Nanobody variants against the endonuclease VapC

The target is the bacterial tRNA(fMet)-specific endonuclease VapC: MTRTYMLDTSICSFIMREQPEAVLKRLEQAVLRRQRIVVSAITYAEMRFGSTGKKASPRHARLVDAFFRRLDAVLPWDQAAVDAITEIRSALFAVGTPIGPNETAIAGHAIAAGAVLVTNNTREFERVPGLKLEDWVK

The starting nanobody, numbered sequentially along its chain: EVKLVESGGGLVQPGGSLRLSCAASGFISSIAELGWYRQTPGKQRDLVADITVRGKTNYGDSVKGRFTISRDNTKNTVYLQMNSLKPEDTAVYYCAAATWRNLGNPYWGQGTQVTVSS

A model of the two together, with the target as the first chain:
């Protein structure tokens, strides 16, 4: 059975910085088991924008490109993702426990894709019903 | 550490074919991607093709449709089938192994010369 892991922005940054070690080991295990490693288009947009700023080095831009080239996919912002994000936003707002807009979007995208969201921000994401989480930092 | 050993280079006529092989050994569990680059004197190494563990391929524009990368996971070997060779394909071909730990600094083989001339 092939599992899909969606990495959030922080986890992507840890991989590129090669710290903490636990994240790299878990990623390598998933790759060895041929599991699918993806990011949301939202994460791609954030990281690409960060590589184009005045202070971003050409080396950083090359690292970002190399990172995304090795992923199995950058998942598109499609109707299924939007529908899932909208449902989550509404559900969390109705019970008075909203999370950040980027977190809501990534959570909805992970659910729509049937993916396990890899993040070290478990406090916010654990409030999202139906979201499968893994914290590769611990 | 990953060790890479290339083979299969040589002299070939335009329109001909060659198959390059690269055997990987050492800490191969850390490899995210295997690939081929080529270099002519005085120039930077250019991507020819790469392939991930799950089989996702990527090709340089000048070789699309003519070259095919494949891997044999049981032998930890990557192959480059080069068809319809042109004089412009003359270069030293390097096998490369990219790991998630050194995204910008892959491991390299020693290279194998491919010469396409009439």
């Amino acid at each position: 059975m092939t599992r899909t892991y969606m990495l959030d922005t922080s986890i992507c940054s840890f991989i590129m910085r090669e710290q903490p070690e636990a994240v790299l080991k878990r990623l390598e295990q998933a790759v060895l088991r041929r599991q699918r490693i993806v990011v949301s288009a939202i994460t791609y947009a954030e990281m690409r924008f960060g590589s184009t700023g005045k202070k971003a080095s050409p080396r950083h831009a090359r690292l970002v490109d190399a990172f995304f080239r090795r992923l199995d996919a950058v998942l598109p912002w499609d109707q299924a993702a939007v529908d899932a994000i909208t449902e989550i936003r509404s559900a969390l707002f109705a019970v008075g426990t909203p999370i950040g807009p980027n977190e809501t979007a990534i959570a909805g995208h992970a659910i729509a894709a049937g993916a396990v969201l890899v993040t070290n921000n478990t406090r916010e994401f654990e409030r999202v019903p139906g979201l499968k989480l893994e914290d590769w930092v611990k | 550490e990953v060790k890479l050993v290339e083979s299969g280079g040589g002299l070939v006529q335009p329109g001909g074919s060659l198959r390059l092989s690269c055997a990987a050994s050492g800490f191969i569990s850390s490899i995210a991607e295997l690939g081929w680059y080529r270099q002519t004197p005085g120039k930077q190494r250019d991507l020819v093709a790469d392939i991930t563990v799950r089989g996702k391929t990527n090709y340089g524009d000048s070789v699309k449709g003519r070259f095919t990368i494949s891997r044999d996971n049981t032998k930890n070997t990557v192959y480059l089938q080069m068809n319809s060779l042109k004089p412009e394909d003359t270069a030293v071909y390097y096998c490369a192994a990219a790991t998630w730990r050194n995204l910008g600094n892959p491991y390299w083989g020693q290279g194998t010369q491919v010469t396409v001339s009439s």

All structures and binding effects described here are computed predictions, not laboratory measurements.

Step 1 is K56R, in the nanobody's CDR2 loop, where the lysine hydrogen-bonds to the backbone of target L71. Predicted binding is essentially unchanged, so K56 stays. Arginine makes the same bond, which probably explains the tie.

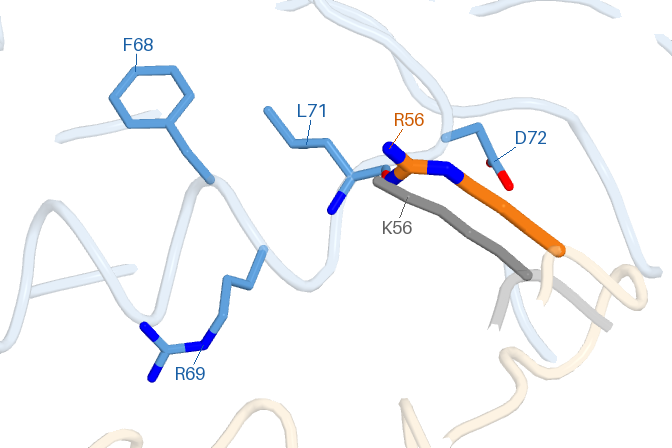
K56R beside target L71 and D72, with the old side chain gray, the new one orange and target residues blue. In every panel, a dashed line is a polar contact in that particular model; the discussion ignores those that don't recur across predictions.

Step 2, K56Y, puts an aromatic ring in place of that same lysine. Predicted binding holds about level. Tyrosine gives up the backbone bond and rests against target D72, suggesting that the bond is replaceable.

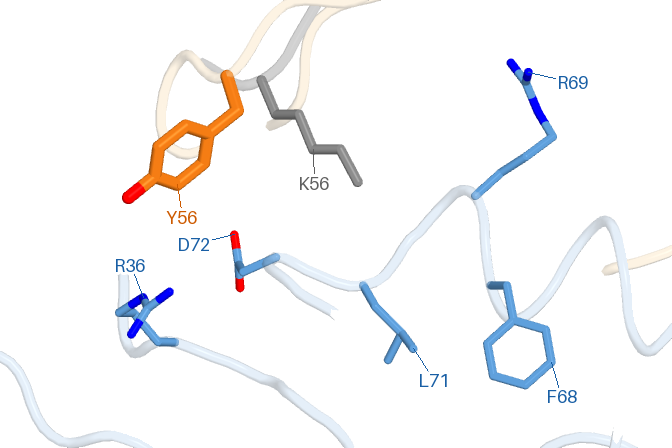
K56Y near target L71 and D72.

Step 3 is V53Y+K56Q+W100Y+R101K. Besides K56, it replaces V53, which touches target V31, and two CDR3 residues: W100 lies against target I15, L27, F67 and R70, while R101 forms salt bridges with target E21 and E28. Predicted binding is reduced. No reliable pose emerges, so the cause is unclear, though tyrosine may fill the tryptophan's largely hydrophobic site less well.

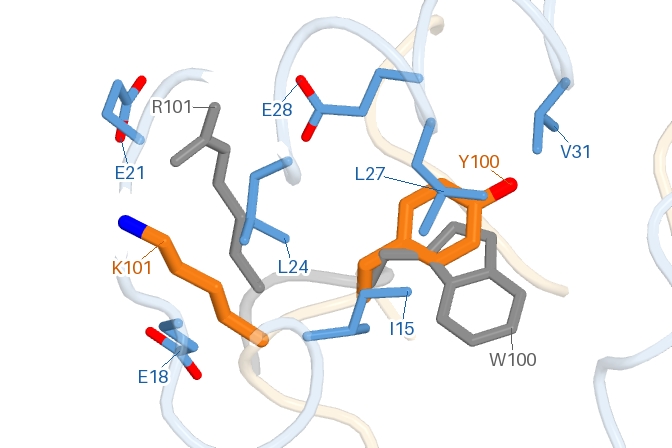
W100Y and R101K laid onto the earlier pose, near target I15, E21, L27 and E28.

Step 4 is R54E+R101Y+N102H+L103Q. In CDR2, R54 pairs with target D72. In CDR3, R101 pairs with the target glutamates, N102 grazes target E18, and L103 sits against target M16, F67 and R70. Predicted binding is sharply reduced. The variant cannot be placed with confidence, but lost charge pairing and lost hydrophobic contact are both plausible causes.

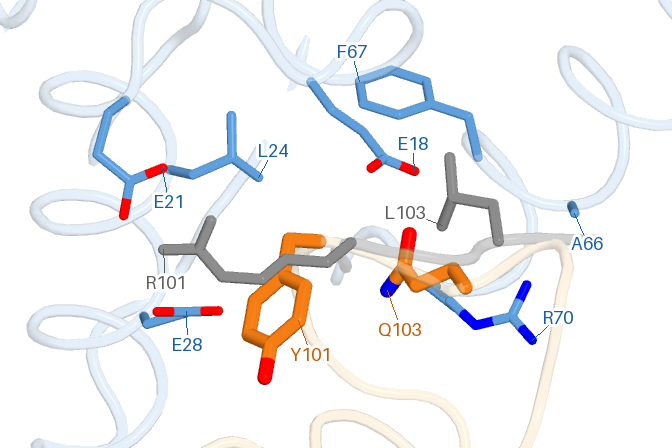
R101Y and L103Q laid onto the earlier pose, near target E21, E28, F67 and R70.

Step 5 makes R54D alone. Besides its salt bridge to target D72, the arginine bonds to the backbone of target R34 and leans on target R36. The result is a large reduction in predicted binding. There is no dependable pose, but aspartate would probably be repelled by D72.

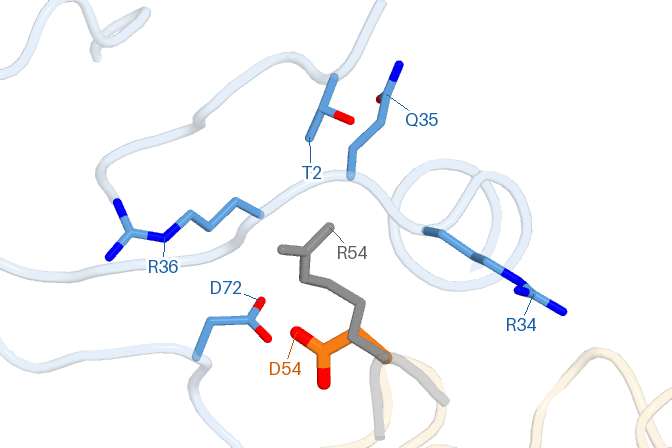
R54D laid onto the earlier pose, near target R34, R36 and D72.

Step 6, T52W, replaces a CDR2 threonine that hardly reaches target R70. Predicted binding improves, making this the best design so far. The broad ring lies against R70, a favorable arrangement for arginine and a likely source of the gain. Binder R54 also shifts away from the like charge of target R36.

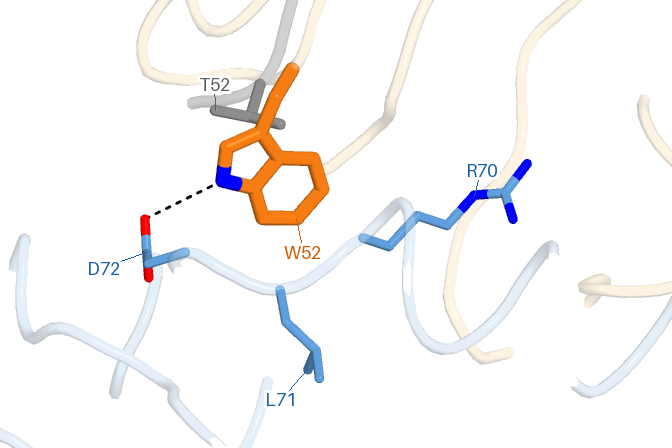
T52W beside target R70, L71 and D72.

Step 7 adds R54W+A98Y+W100I+R101K to that design. A98, in CDR3, only brushes target R70, while R54 and R101 hold their salt bridges and W100 covers the hydrophobic patch. Predicted binding is greatly reduced. With no trustworthy pose, the loss cannot be pinned on any one replacement.

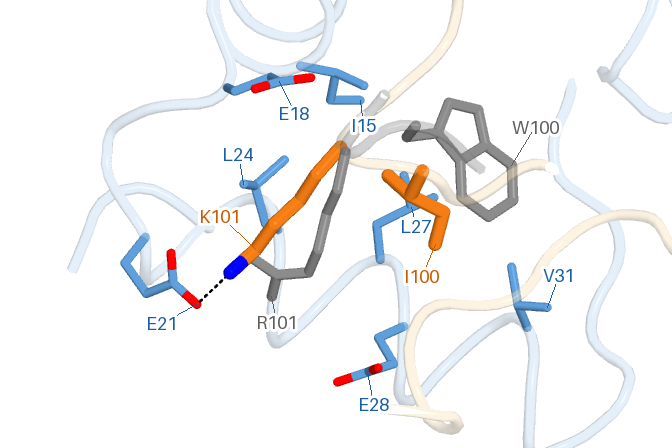
W100I and R101K near target I15, E21, L27 and E28.

Step 8 is E33S+R54N+K56R+A98T. E33, in CDR1, pairs with target R70 and R54 with target D72, while K56 and A98 make only glancing contact. Predicted binding is about the same, and the set is dropped. Both salt bridges vanish, but binder R56 bonds to the backbone of target R69, and binder W52 and W100 gain packing. These may compensate, so arginine at position 54 is not always required.

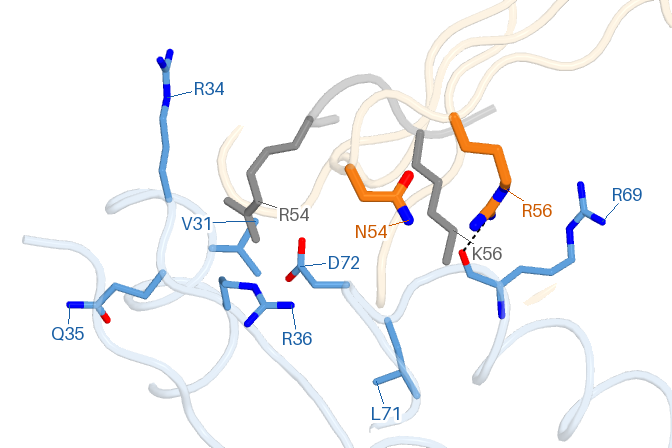
R54N and K56R near target R34, R69 and D72.

Step 9, L103Y, changes the leucine nestled against target M16, A66, F67 and R70. Predicted binding is strongly reduced. The pose is uncertain, but this mostly nonpolar spot may be too tight for a long ring with a polar tip.

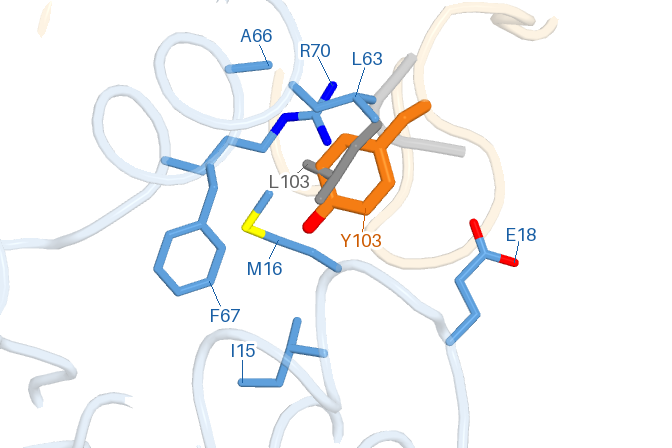
L103Y among target M16, A66, F67 and R70.

Step 10, A98I, enlarges the alanine at the edge of target R70. Predicted binding shows no clear change, so alanine stays. Isoleucine does press against R70, but binder E33 stops doing so, perhaps canceling the benefit.

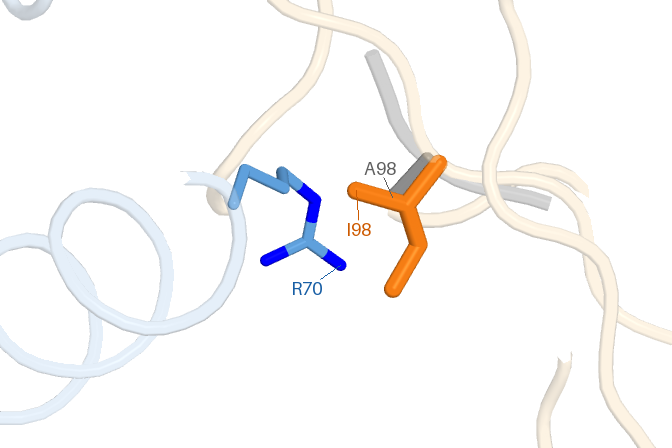
A98I beside target R70.

Step 11 is E33S+W52T+N58Y+N102S. E33 and W52 both contact target R70, while N58 in CDR2 and N102 skim target R69 and E18, respectively. Predicted binding is roughly unchanged, and nothing is kept. Binder S33 hydrogen-bonds to R70, T52 touches it, and Y58 rests on R69, which may offset the lost salt bridge and tryptophan.

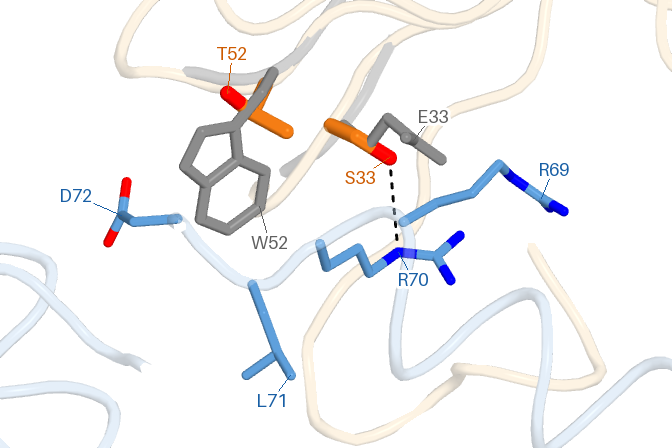
W52T and E33S near target R69 and R70.

Step 12 is I31T+E33S+W52T+L103I. I31, in CDR1, touches target E28 and L32. The other three all meet target R70, with L103 also against target M16, A66 and F67. Predicted binding is greatly improved, and this becomes the best design so far, with threonine back at position 52.

Binder T31 now sits on target V31 and L32, S33 bonds to R70, and I103 trades M16 for target L63. The nanobody's framework residues Y37 and L47 also engage target R69. Isoleucine's branching may suit this helical surface, but no variant separates its effect from the others.

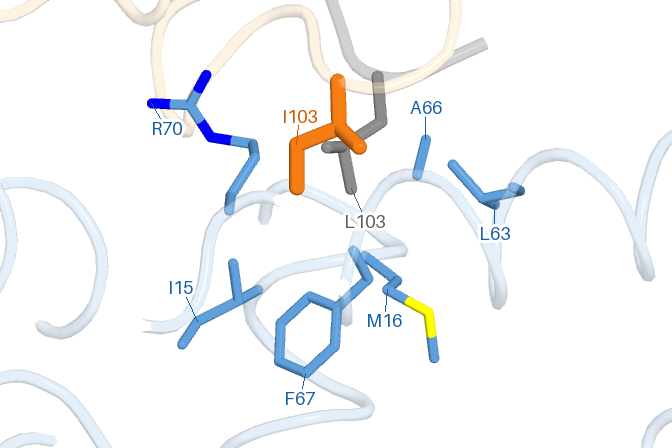
L103I among target M16, L63, A66 and F67.

Step 13, K56H, replaces a lysine that now bonds to the backbones of target F68 and L71 and touches target D72. Predicted binding scarcely moves, and lysine is retained. Histidine makes only faint contact, again suggesting that this position contributes little.

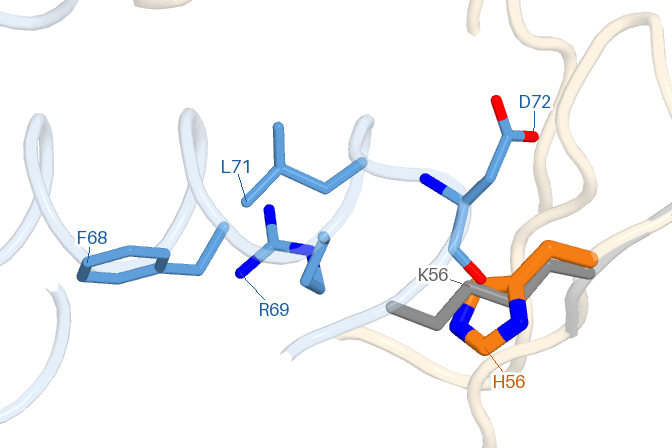
K56H near target F68, L71 and D72.

Step 14 is S30F+S33V+V53I+R54Y. S30, in CDR1, and V53 lie at the fringe of target R34, S33 bonds to target R70, and R54 pairs with target D72. Predicted binding is much reduced. Binder F30, V33 and Y54 find packing on target L32, R70 and R34, respectively, while I53 has no lasting contact. That packing probably fails to repay the lost salt bridge and hydrogen bonds.

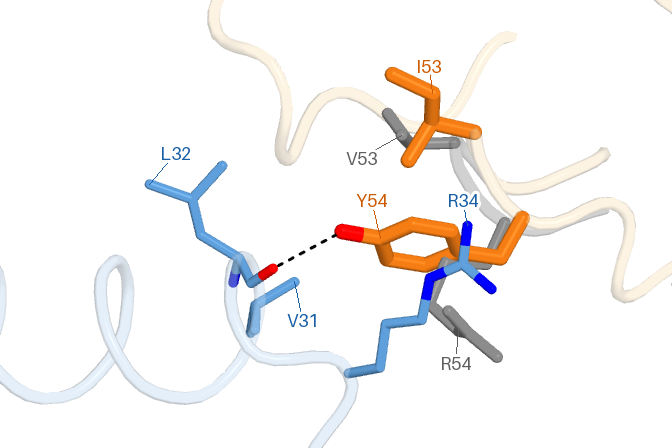
R54Y and V53I near target V31, L32 and R34, with the old binder laid onto the new pose.

Step 15 makes A98I in the current background, where the alanine has a backbone hydrogen bond with target R70. Predicted binding is improved, and the replacement is carried forward. Isoleucine lies against R70, binder D50 gains a salt bridge to it, and binder W100 reaches target I37. The same replacement was neutral in step 10. Perhaps the smaller serine at binder position 33 now leaves room around R70, although other positions differ too.

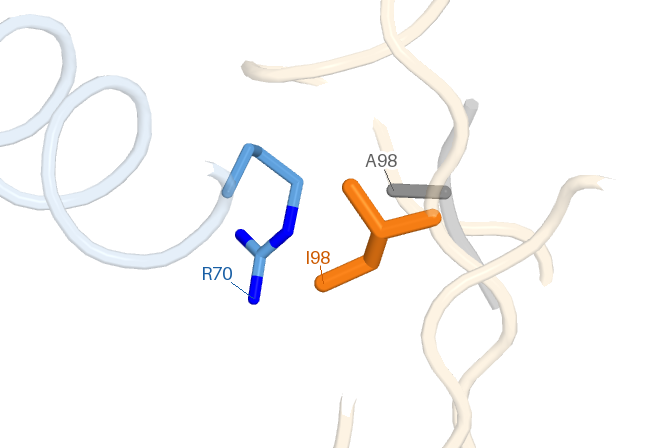
A98I next to target R70.

Step 16, N58Y, changes an asparagine that now touches target R69 and bonds to its backbone. This reduces predicted binding. Tyrosine keeps the packing but loses the bond, a likely cost. That bond was not there to lose in step 11, where N58Y was part of a neutral set.

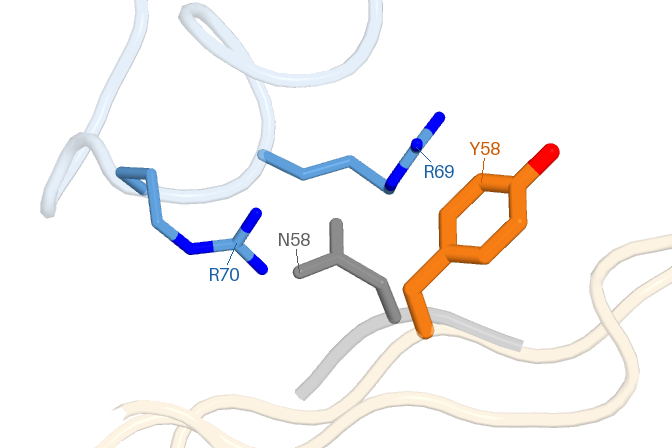
N58Y beside target R69 and R70.

Step 17, R101K, swaps the arginine bridging target E21 and E28 for another positive residue. Predicted binding is heavily reduced. Lysine pairs with E21 and touches target L24 but loses E28, and binder D50 loses its bridge to target R70. Charge alone seems insufficient, probably because arginine's longer, forked side chain can span the glutamates.

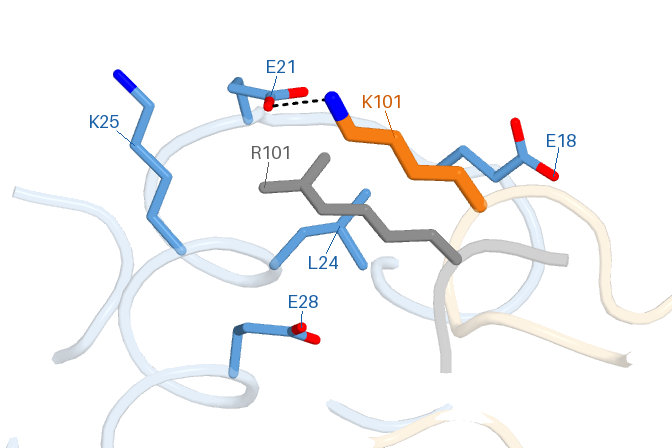
R101K near target E21, L24 and E28.

The best design overall comes from step 15. It differs from the start by I31T+E33S+A98I+L103I, and its predicted binding is greatly improved, with a confidently modelled interface.

Its sequence is: EVKLVESGGGLVQPGGSLRLSCAASGFISSTASLGWYRQTPGKQRDLVADITVRGKTNYGDSVKGRFTISRDNTKNTVYLQMNSLKPEDTAVYYCAAITWRNIGNPYWGQGTQVTVSS

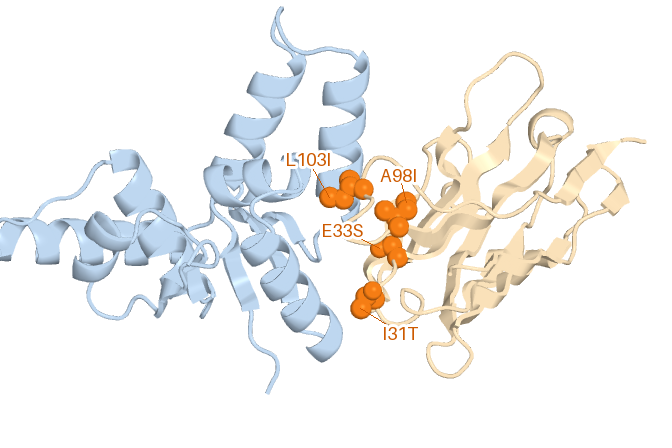
The final complex, with the target pale blue, the binder pale orange, and the side chains of I31T, E33S, A98I and L103I as orange spheres.

Against this face of VapC, the predictions favor a CDR3 that combines hydrophobic fit with charge pairing. That means arginine at binder position 101 for target E21 and E28, and a branched aliphatic residue at 103 against target A66 and F67. Tryptophan at 100 covers the patch around target I15, L27 and F67, though it was never replaced alone.

They also favor surrounding target R70 with small polar residues at binder positions 33 and 52, isoleucine at 98 and aspartate at 50. Asparagine at 58 suits the backbone of target R69, and arginine at 54 suits target D72, while position 56 tolerates varied side chains. They argue against an acid at 54, lysine at 101, tyrosine at 103, and tyrosine at 58 once the backbone bond there has formed.